# Substitutions in a minibinder against a Gordonia CinA C-terminal domain-containing protein

The site on this target, a CinA C-terminal domain-containing protein from Gordonia, posed a mixed chemical problem. Leucine, isoleucine and tryptophan side chains lay near both acidic and basic residues, so a binder had to cover nonpolar surface while accommodating charges of either sign.

Target sequence, possibly one domain of the protein: MAGRAARRIAVAESLTGGSLAAALARGPDASEWFCGGVVAYQSHVKYRLLDVPDGPVVSQAAASAMATRTASLFDADLVIAVTGEAGPQPQEDVSPGTVWFGVYDRTVVSTFGHEFGGSPDDVVEKTVAQVLQTFRDTLAAIGPADV

Starting 75-residue minibinder: NEEEEEEEASSEVVREKFEDFMNAFSRLMRRLRRRDEREEEEGETEEEEEEEAEEARALLEEAIRAADELLAAMQ

Predicted starting complex, target first:
């Protein structure tokens, strides 16, 4: 079954405050494919619950840890994790609008970052849009034999 | 006022596209689960596997299209 498409979905949120999980939960028959989500808004929750290493929580390492740990907690095949600084003030020497994304897909973990512009609300909206883009890209990467 | 009406109309379009995407995504996820269950059962022919794979690919393409439409509406 190598290369099977992901079918158990979870999310790990920080700046989005639960809006990703809420959106997914409203999907038809979500109980068949949506495991749930975690909102780790404060740094200590990321350290304690999601095994983020001590240190910066808006970082590649934090996003990776959040995705990996959430996959384990929920027995999920696909996790998207987001950790970022919506602003308006910088934190941890990170520019406002910096968001790191962690993607756990089966046994593979990848990360990427963006620096979004605009108000804190704009940064959150752009983060949600990027999560949707990431879901779309994950679907597009499914090979014909794996569907 | 006119600005509020335009924002409500745009939000309604996004909501409609979100529902479209979630419907397509759910159908795809359920189909993939059903395929895994059938692969564990004996008796599948090569012809049956090809037909099911084509149906799954169509659902996948629909989900991708719905995601693209939703992303466009959010811009």
């Amino acid at each position: 079954m190598a290369g099977r498409a992901a079918r158990r979905i979870a999310v790990a949120e920080s700046l989005t405050g639960g809006s990703l999980a809420a959106a997914l939960a409203r999907g038809p028959d979500a109980s068949e494919w949506f495991c749930g989500g975690v909102v780790a808004y404060q740094s200590h929750v990321k350290y304690r619950l999601l095994d983020v290493p001590d240190g910066p929580v808006v970082s590649q390492a934090a996003a990776s840890a959040m995705a990996t740990r959430t996959a384990s907690l929920f027995d999920a095949d696909l996790v998207i994790a987001v950790t970022g600084e919506a602003g308006p003030q910088p934190q941890e020497d990170v520019s406002p609008g910096t968001v790191w994304f962690g993607v756990y897909d089966r046994t593979v973990v990848s990360t990427f970052g963006h620096e979004f512009g605009g108000s804190p609300d704009d940064v959150v909206e752009k983060t949600v849009a990027q999560v949707l883009q990431t879901f779309r890209d994950t679907l597009a990467a499914i090979g014909p034999a794996d569907v | 006022n006119e600005e509020e009406e335009e924002e409500e109309a745009s939000s309604e379009v996004v909501r409609e596209k979100f529902e479209d995407f979630m419907n397509a995504f759910s159908r795809l996820m359920r189909r993939l689960r059903r395929r895994d269950e059938r692969e564990e059962e004996e008796g599948e022919t090569e012809e049956e596997e090809e037909e099911e794979a084509e149906e799954a690919r169509a659902l996948l393409e629909e989900a991708i299209r719905a995601a693209d439409e939703l992303l466009a509406a959010m811009q």

The binder met the target with two helices. Each trial introduced substitutions into the parent sequence, the best binder up to that point, and was compared with it. All structures and binding outcomes here came from computation, and none was measured.

## Trial 1: p.Asp36Lys

The substitution p.Asp36Lys in helix 1 increased predicted affinity and was carried forward. Asp36 had formed salt bridges with target Arg4 and Arg7, whereas Lys36 simply rested against target Gly3. The charge reversal did not explain the gain. A local adjustment may have contributed, since binder Leu32 now reached target Gly3 and Ala6, and binder Ser26 reached target Trp33.

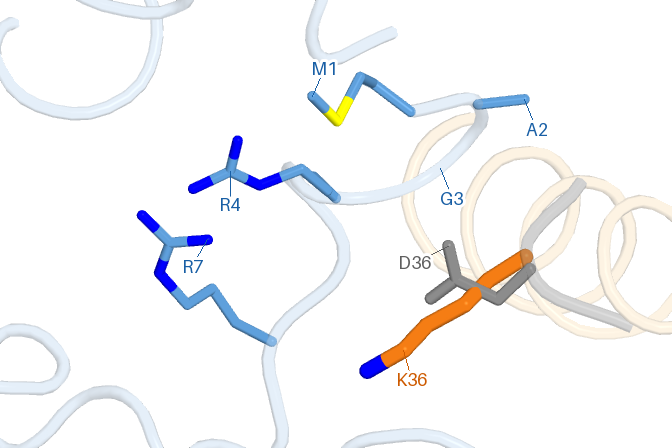
Close-up of p.Asp36Lys, with the old side chain gray, the new one orange and target residues, including Gly3, Arg4 and Arg7, blue. The close-ups each come from a single predicted structure, whose polar contacts are dashed; some don't hold up in repeat predictions, and the text doesn't count them.

## Trial 2: p.Phe21Gln/p.Leu71Ala

With p.Phe21Gln/p.Leu71Ala, the modelled interaction became much weaker, and the parent sequence was kept. Phe21 in helix 1 and Leu71 in helix 2 had both covered target Leu132, with Leu71 also meeting target Gln133. The variant could not be placed reliably. A polar amide and a short methyl group probably removed nonpolar cover from this patch, although their effects were not separated.

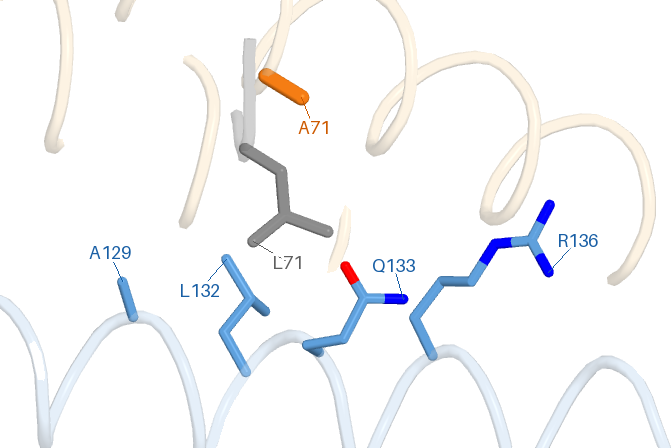
The p.Leu71Ala substitution, overlaid on the parent pose, beside target Ala129, Leu132 and Gln133.

## Trial 3: p.Met22Tyr

Predicted affinity decreased sharply with p.Met22Tyr, which was discarded. Met22 in helix 1 had fitted against target Leu24, Gly27 and Trp33. Tyrosine lay against target Arg26 and Gly27 instead, while binder Phe21 lost target Leu132 and binder Ser26 lost target Pro28. The rigid ring was probably too bulky here and disturbed the seating of the helix.

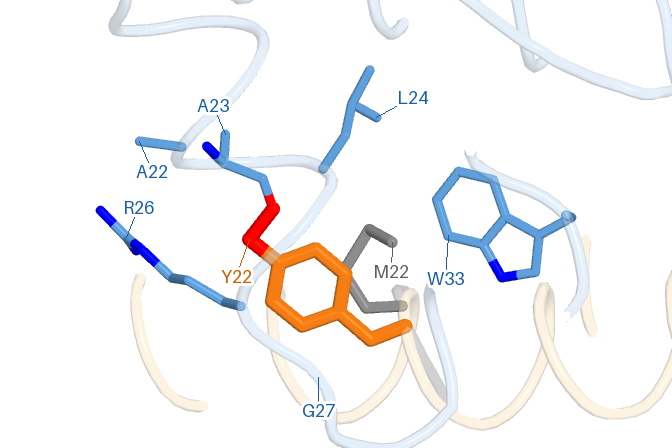
The p.Met22Tyr substitution among target Leu24, Arg26, Gly27 and Trp33.

## Trial 4: p.Met22Ile/p.Arg33Met

The helix 1 pair p.Met22Ile/p.Arg33Met strengthened the modelled interaction and entered the parent sequence. Ile22 retained contact with target Leu24. Met33 traded arginine's hydrogen bond to the backbone of target Glu32 for packing against target Ala6, and binder Phe25 gained target Phe135. A better nonpolar fit was plausible, but neither substitution could be credited alone.

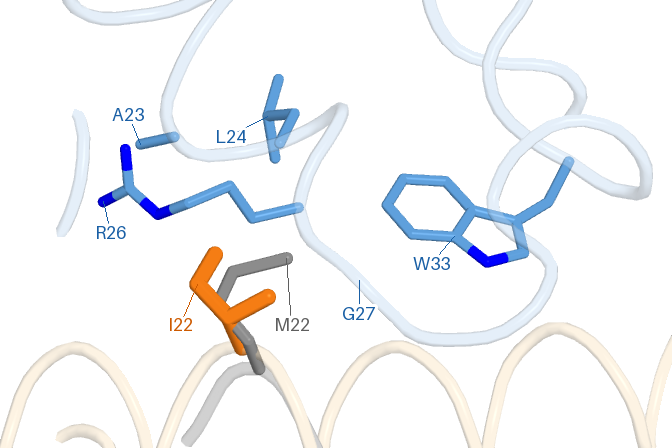
The p.Met22Ile substitution beside target Ala23, Leu24, Gly27 and Trp33.

## Trial 5: p.Arg30Gln/p.Leu32Tyr/p.Asp68Asn

Combining p.Arg30Gln/p.Leu32Tyr/p.Asp68Asn greatly decreased predicted affinity, and the set was dropped. Arg30 had formed salt bridges with target Asp29 and Glu32, and Asp68 with target Arg136. Leu32 had sat among target Ala5, Ala6 and Val147. No dependable binding geometry emerged, so lost charge pairing and crowding by tyrosine both remained possible causes.

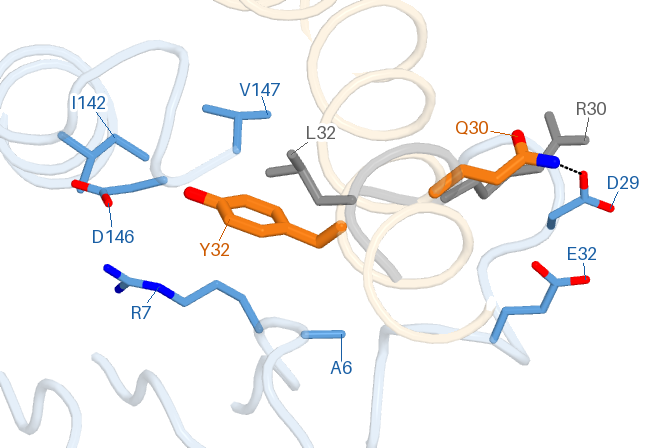
The p.Arg30Gln/p.Leu32Tyr substitutions with target Ala6, Asp29, Glu32 and Val147.

## Trial 6: p.Arg30His/p.Ile64Val

The modelled interaction weakened with p.Arg30His/p.Ile64Val, leaving the parent sequence unchanged. His30 still touched target Asp29 and hydrogen-bonded to target Glu32, but arginine's salt bridges were gone. In helix 2, the shorter Val64 kept target Leu139 and lost target Ala140. Either the uncompensated loss of charge pairing or the reduced packing could have been responsible.

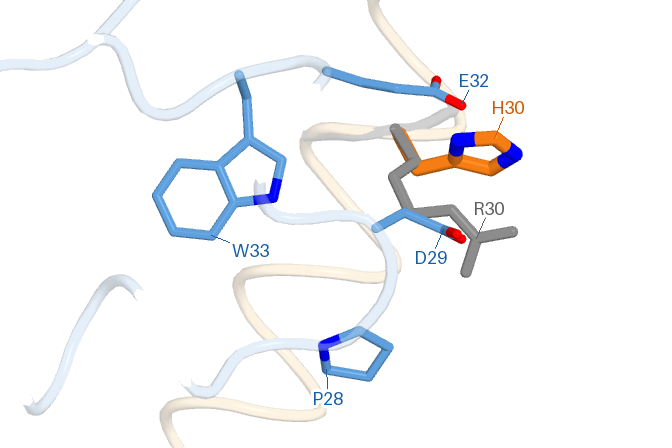
The p.Arg30His substitution near target Asp29 and Glu32.

## Trial 7: p.Leu32Met/p.Met33Gln

Introducing p.Leu32Met/p.Met33Gln into helix 1 caused a large decrease in predicted affinity, and neither was retained. Met32 met the same target residues as leucine: Ala5, Ala6 and Val147. Gln33 exchanged packing against target Ala6 for a hydrogen bond to the backbone of target Arg7. That bond may not have repaid the cost of removing water from an amide, though the more flexible Met32 could also have contributed.

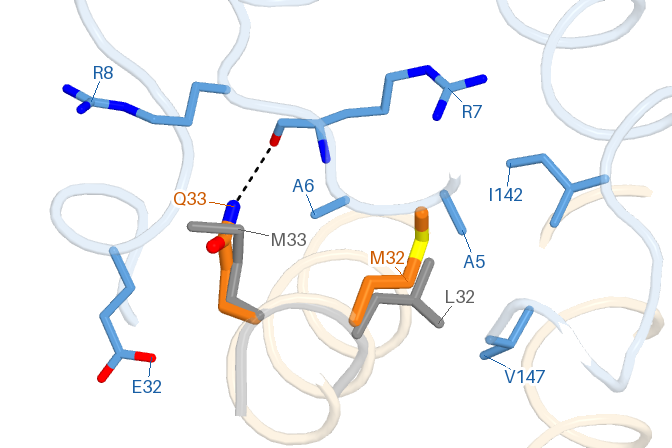
The p.Leu32Met/p.Met33Gln substitutions with target Ala5, Ala6, Arg7 and Val147.

## Trial 8: p.Arg57Gln/p.Ala63Leu

In helix 2, p.Arg57Gln/p.Ala63Leu made the modelled interaction much weaker and was set aside. Gln57 stayed against target Pro144 but lost arginine's hydrogen bond to that backbone and its contact with target Val147. Leu63 engaged target Leu139, which alanine had only grazed. Several helix 1 contacts also disappeared, including binder Leu32 with target Ala6, suggesting that added bulk or a lost anchor shifted the binder.

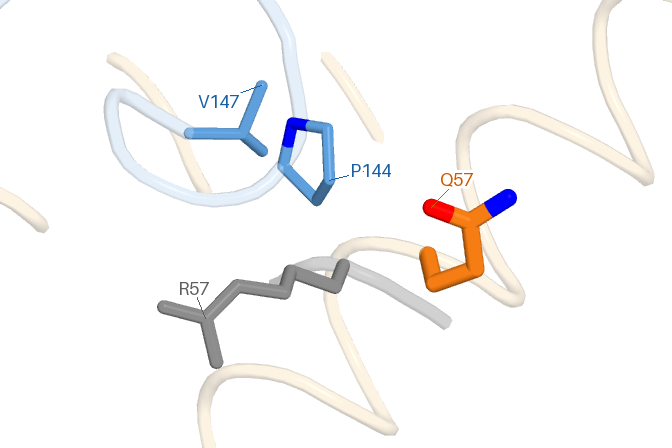
The p.Arg57Gln substitution beside target Pro144 and Val147.

## Trial 9: p.Ile22Val/p.Asn23Glu/p.Ala67Glu

After p.Ile22Val/p.Asn23Glu/p.Ala67Glu, predicted affinity decreased steeply, and the parent sequence stood. Binder Ile22, Asn23 and Ala67 had contacted target Leu24, Pro28 and Arg136, respectively. Glu67 might in principle have paired with that arginine, but the variant had no well-defined placement. The new carboxylates may have fitted poorly at close contacts, though the cause remained unresolved.

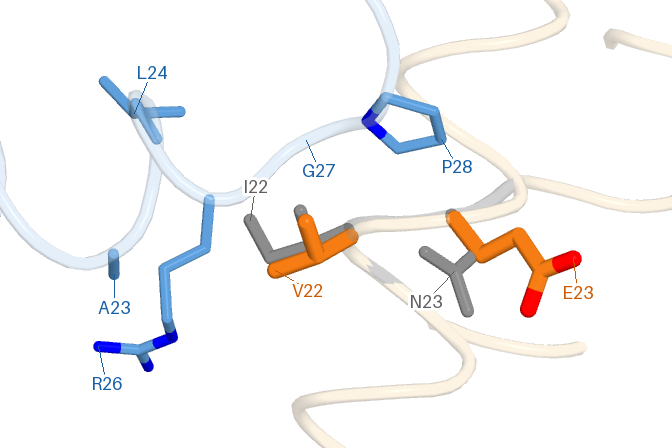
The p.Ile22Val/p.Asn23Glu substitutions, overlaid on the parent pose, near target Leu24 and Pro28.

## Trial 10: p.Ser10Arg/p.Arg27Gln/p.Arg30Ala

With p.Ser10Arg/p.Arg27Gln/p.Arg30Ala in helix 1, predicted affinity increased, and all three were carried forward. Position 10 had no consistent target contact before or after, and Gln27 only brushed target Pro28. Ala30 still touched target Glu32, while binder Arg34 took over the salt bridges to target Asp29 and Glu32. Shortening residue 30 may have made room for this exchange, although no substitution was tested alone.

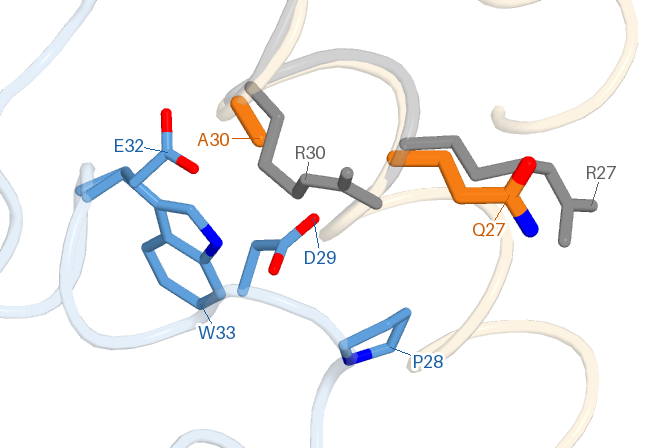
The p.Arg27Gln/p.Arg30Ala substitutions with target Pro28, Asp29 and Glu32.

## Trial 11: p.Phe25Ile/p.Ala30Gln

The pair p.Phe25Ile/p.Ala30Gln greatly weakened the modelled interaction and was not adopted. Phe25 had occupied a hydrophobic cluster of target Ile9, Trp33, Phe135 and Leu139, and Ala30 had adjoined target Glu32. The variant's position was uncertain. Isoleucine probably could not fill the space left by the ring, but an effect of Gln30 was not excluded.

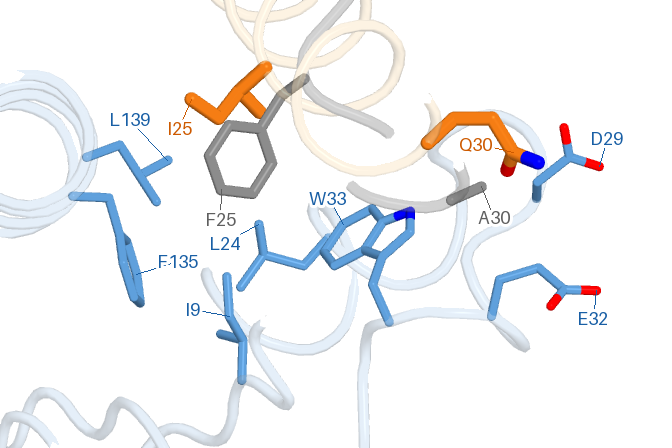
The p.Phe25Ile/p.Ala30Gln substitutions with target Ile9, Glu32, Trp33, Phe135 and Leu139.

## Trial 12: p.Ser26Glu/p.Arg35Gln

Predicted affinity decreased substantially with p.Ser26Glu/p.Arg35Gln, so the parent sequence was retained. Ser26 had hydrogen-bonded to target Trp33 and the backbone of target Pro28. Arg35 had touched target Ala2 and hydrogen-bonded to the backbone of target Val147. Without a trustworthy complex, crowding by glutamate could not be distinguished from loss of the arginine contacts.

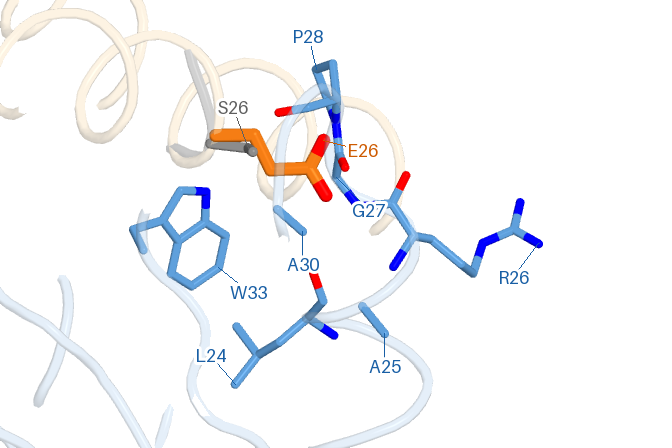
The p.Ser26Glu substitution, overlaid on the parent pose, beside target Gly27, Pro28 and Trp33.

## Trial 13: p.Ser26Gly

On its own, p.Ser26Gly left predicted affinity essentially unchanged and was not carried forward. Glycine lost serine's hydrogen bonds and only skimmed target Pro28 and Trp33. Meanwhile, binder Phe25 gained target Leu24, and binder Gln27 settled against target Pro28. The hydrogen bonds therefore appeared dispensable, or replaceable by nearby packing.

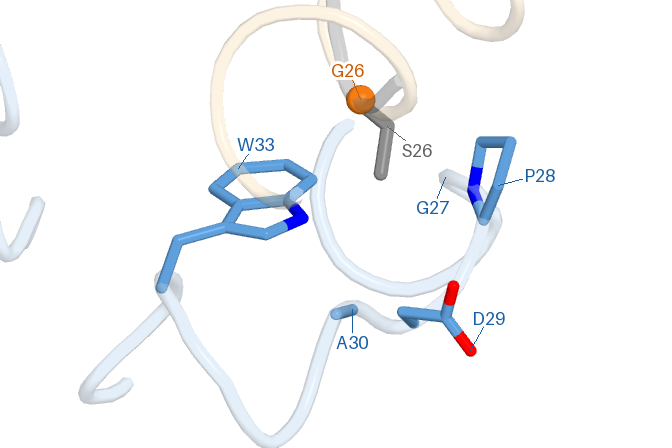
The p.Ser26Gly substitution near target Gly27, Pro28 and Trp33.

## Trial 14: p.Phe25Tyr/p.Met33Arg/p.Leu71Phe

The combination p.Phe25Tyr/p.Met33Arg/p.Leu71Phe gave a much weaker modelled interaction and was rejected. Tyr25 brought a hydroxyl to the hydrophobic cluster and lost target Trp33. Arg33 regained its hydrogen bond to the backbone of target Glu32 but placed positive charge near target Arg8. Phe71 exchanged target Ala129 for target Arg136, and binder Leu70 lost target Leu132. Hydroxyl burial, repulsion and altered packing were all plausible contributors.

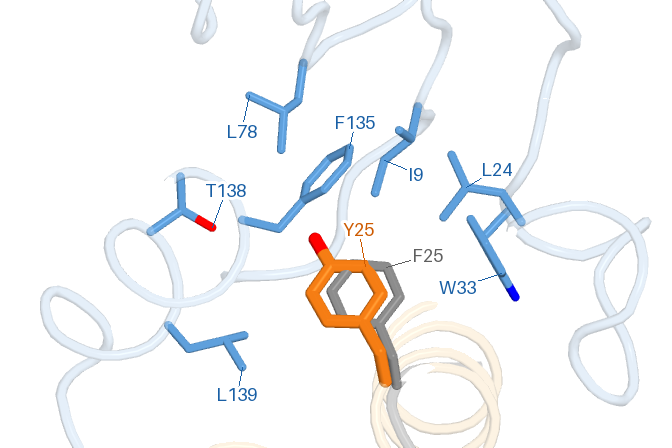
The p.Phe25Tyr substitution among target Ile9, Trp33, Phe135 and Leu139.

## Trial 15: p.Ile22Thr

The modelled interaction was about as strong with p.Ile22Thr, and the parent sequence kept isoleucine. Thr22 held target Ala23 but released target Leu24, which binder Phe25 picked up. A compact, branched side chain apparently sufficed here even when partly polar.

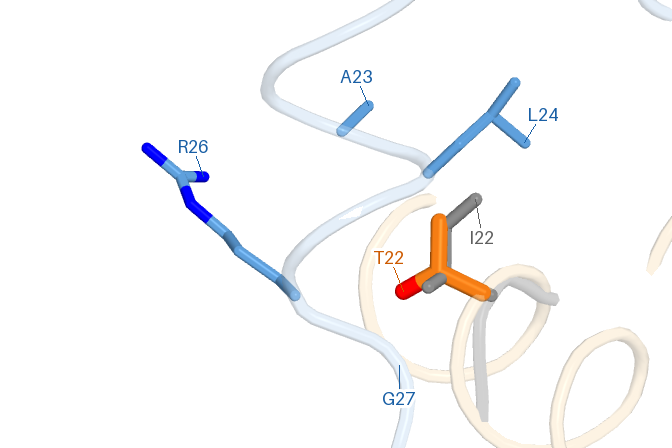
The p.Ile22Thr substitution beside target Ala23 and Leu24.

## Trial 16: p.Phe25Glu/p.Ser26Phe/p.Ala63Arg

Together, p.Phe25Glu/p.Ser26Phe/p.Ala63Arg sharply decreased predicted affinity and were discarded. No reliable arrangement was obtained. Judging from the parent structure, Glu25 would have put charge into the hydrophobic cluster, Phe26 would have crowded target Gly27 and Pro28, and Arg63 would have approached nonpolar target Leu139. Any of these could have been disruptive.

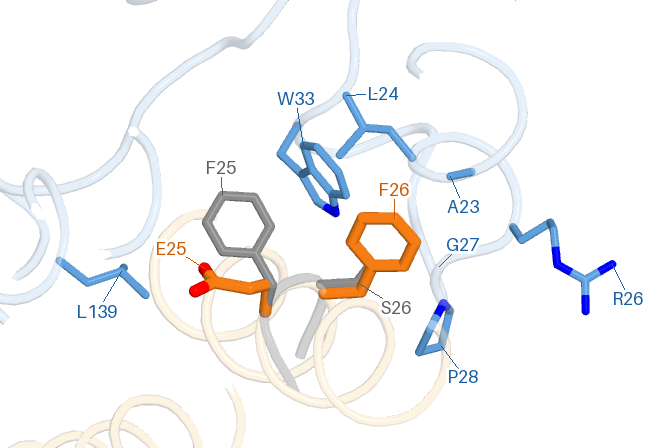
The p.Phe25Glu/p.Ser26Phe substitutions, overlaid on the parent pose, with target Pro28, Trp33 and Leu139.

## Trial 17: p.Leu28Arg

The single substitution p.Leu28Arg in helix 1 made the modelled interaction far weaker and was not kept. Leu28 had made only marginal contact with target Leu139, yet the variant could not be positioned with confidence. Direct contacts did not explain so large an effect. Arginine may have brought charge into a nonpolar region or disturbed packing between the binder's helices.

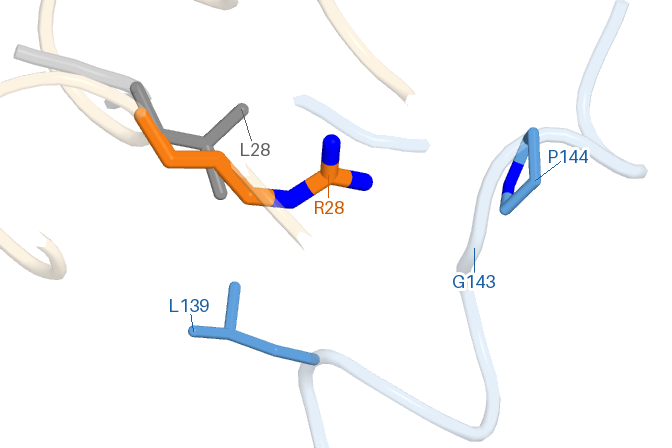
The p.Leu28Arg substitution near target Leu139, Gly143 and Pro144.

## Combined substitutions: p.Ser10Arg/p.Met22Ile/p.Arg27Gln/p.Arg30Ala/p.Arg33Met/p.Asp36Lys

The best design arose in trial 10 and included the substitutions from trials 1 and 4. Its predicted affinity was far higher than that of the starting binder, and its interface was modelled with confidence.

Final sequence: NEEEEEEEARSEVVREKFEDFINAFSQLMARLMRRKEREEEEGETEEEEEEEAEEARALLEEAIRAADELLAAMQ

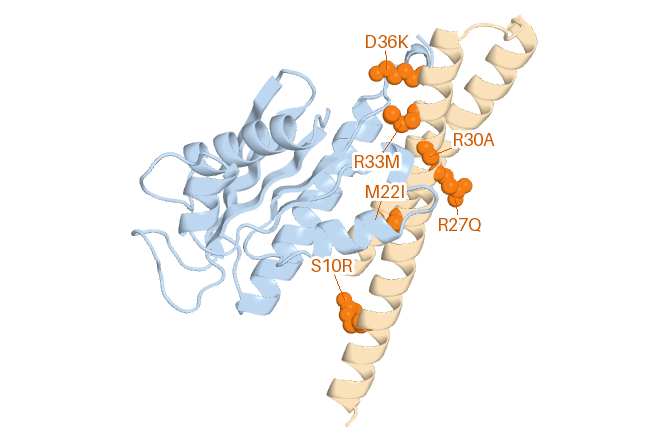
The final complex, with the target pale blue, the binder pale orange and side chains differing from the start as orange spheres.

## What the predictions favored at this site

The predictions favored a nonpolar interface centered on binder Phe25, which faced target Ile9, Trp33, Phe135 and Leu139, with binder Met29 alongside. Binder Phe18, Phe21, Leu70, Leu71 and Met74 covered target Leu132, while binder Leu60 and Ile64 covered target Leu139. Binder Leu32 and Met33 supplied nonpolar contacts around target Ala6. Support for these positions came from modelled contacts or combined substitutions, so their individual contributions remained uncertain.

Around this core, the favored design paired binder Arg34 with target Asp29 and Glu32, and binder Asp68 with target Arg136. Binder Arg35 and Arg57 hydrogen-bonded to the target's C-terminal backbone. Elsewhere in the binder, lysine was preferred to aspartate at 36, isoleucine or threonine suited 22, serine or glycine suited 26, and alanine served at 30 when Arg34 supplied the charge.

The clearest binder substitutions to avoid, each predicted to weaken binding on its own, were tyrosine at 22 and arginine at 28. Combined trials also argued, less directly, against replacing Phe25, enlarging residue 26, uncovering target Leu132 or removing the salt bridges to target Asp29 and Glu32 without a replacement.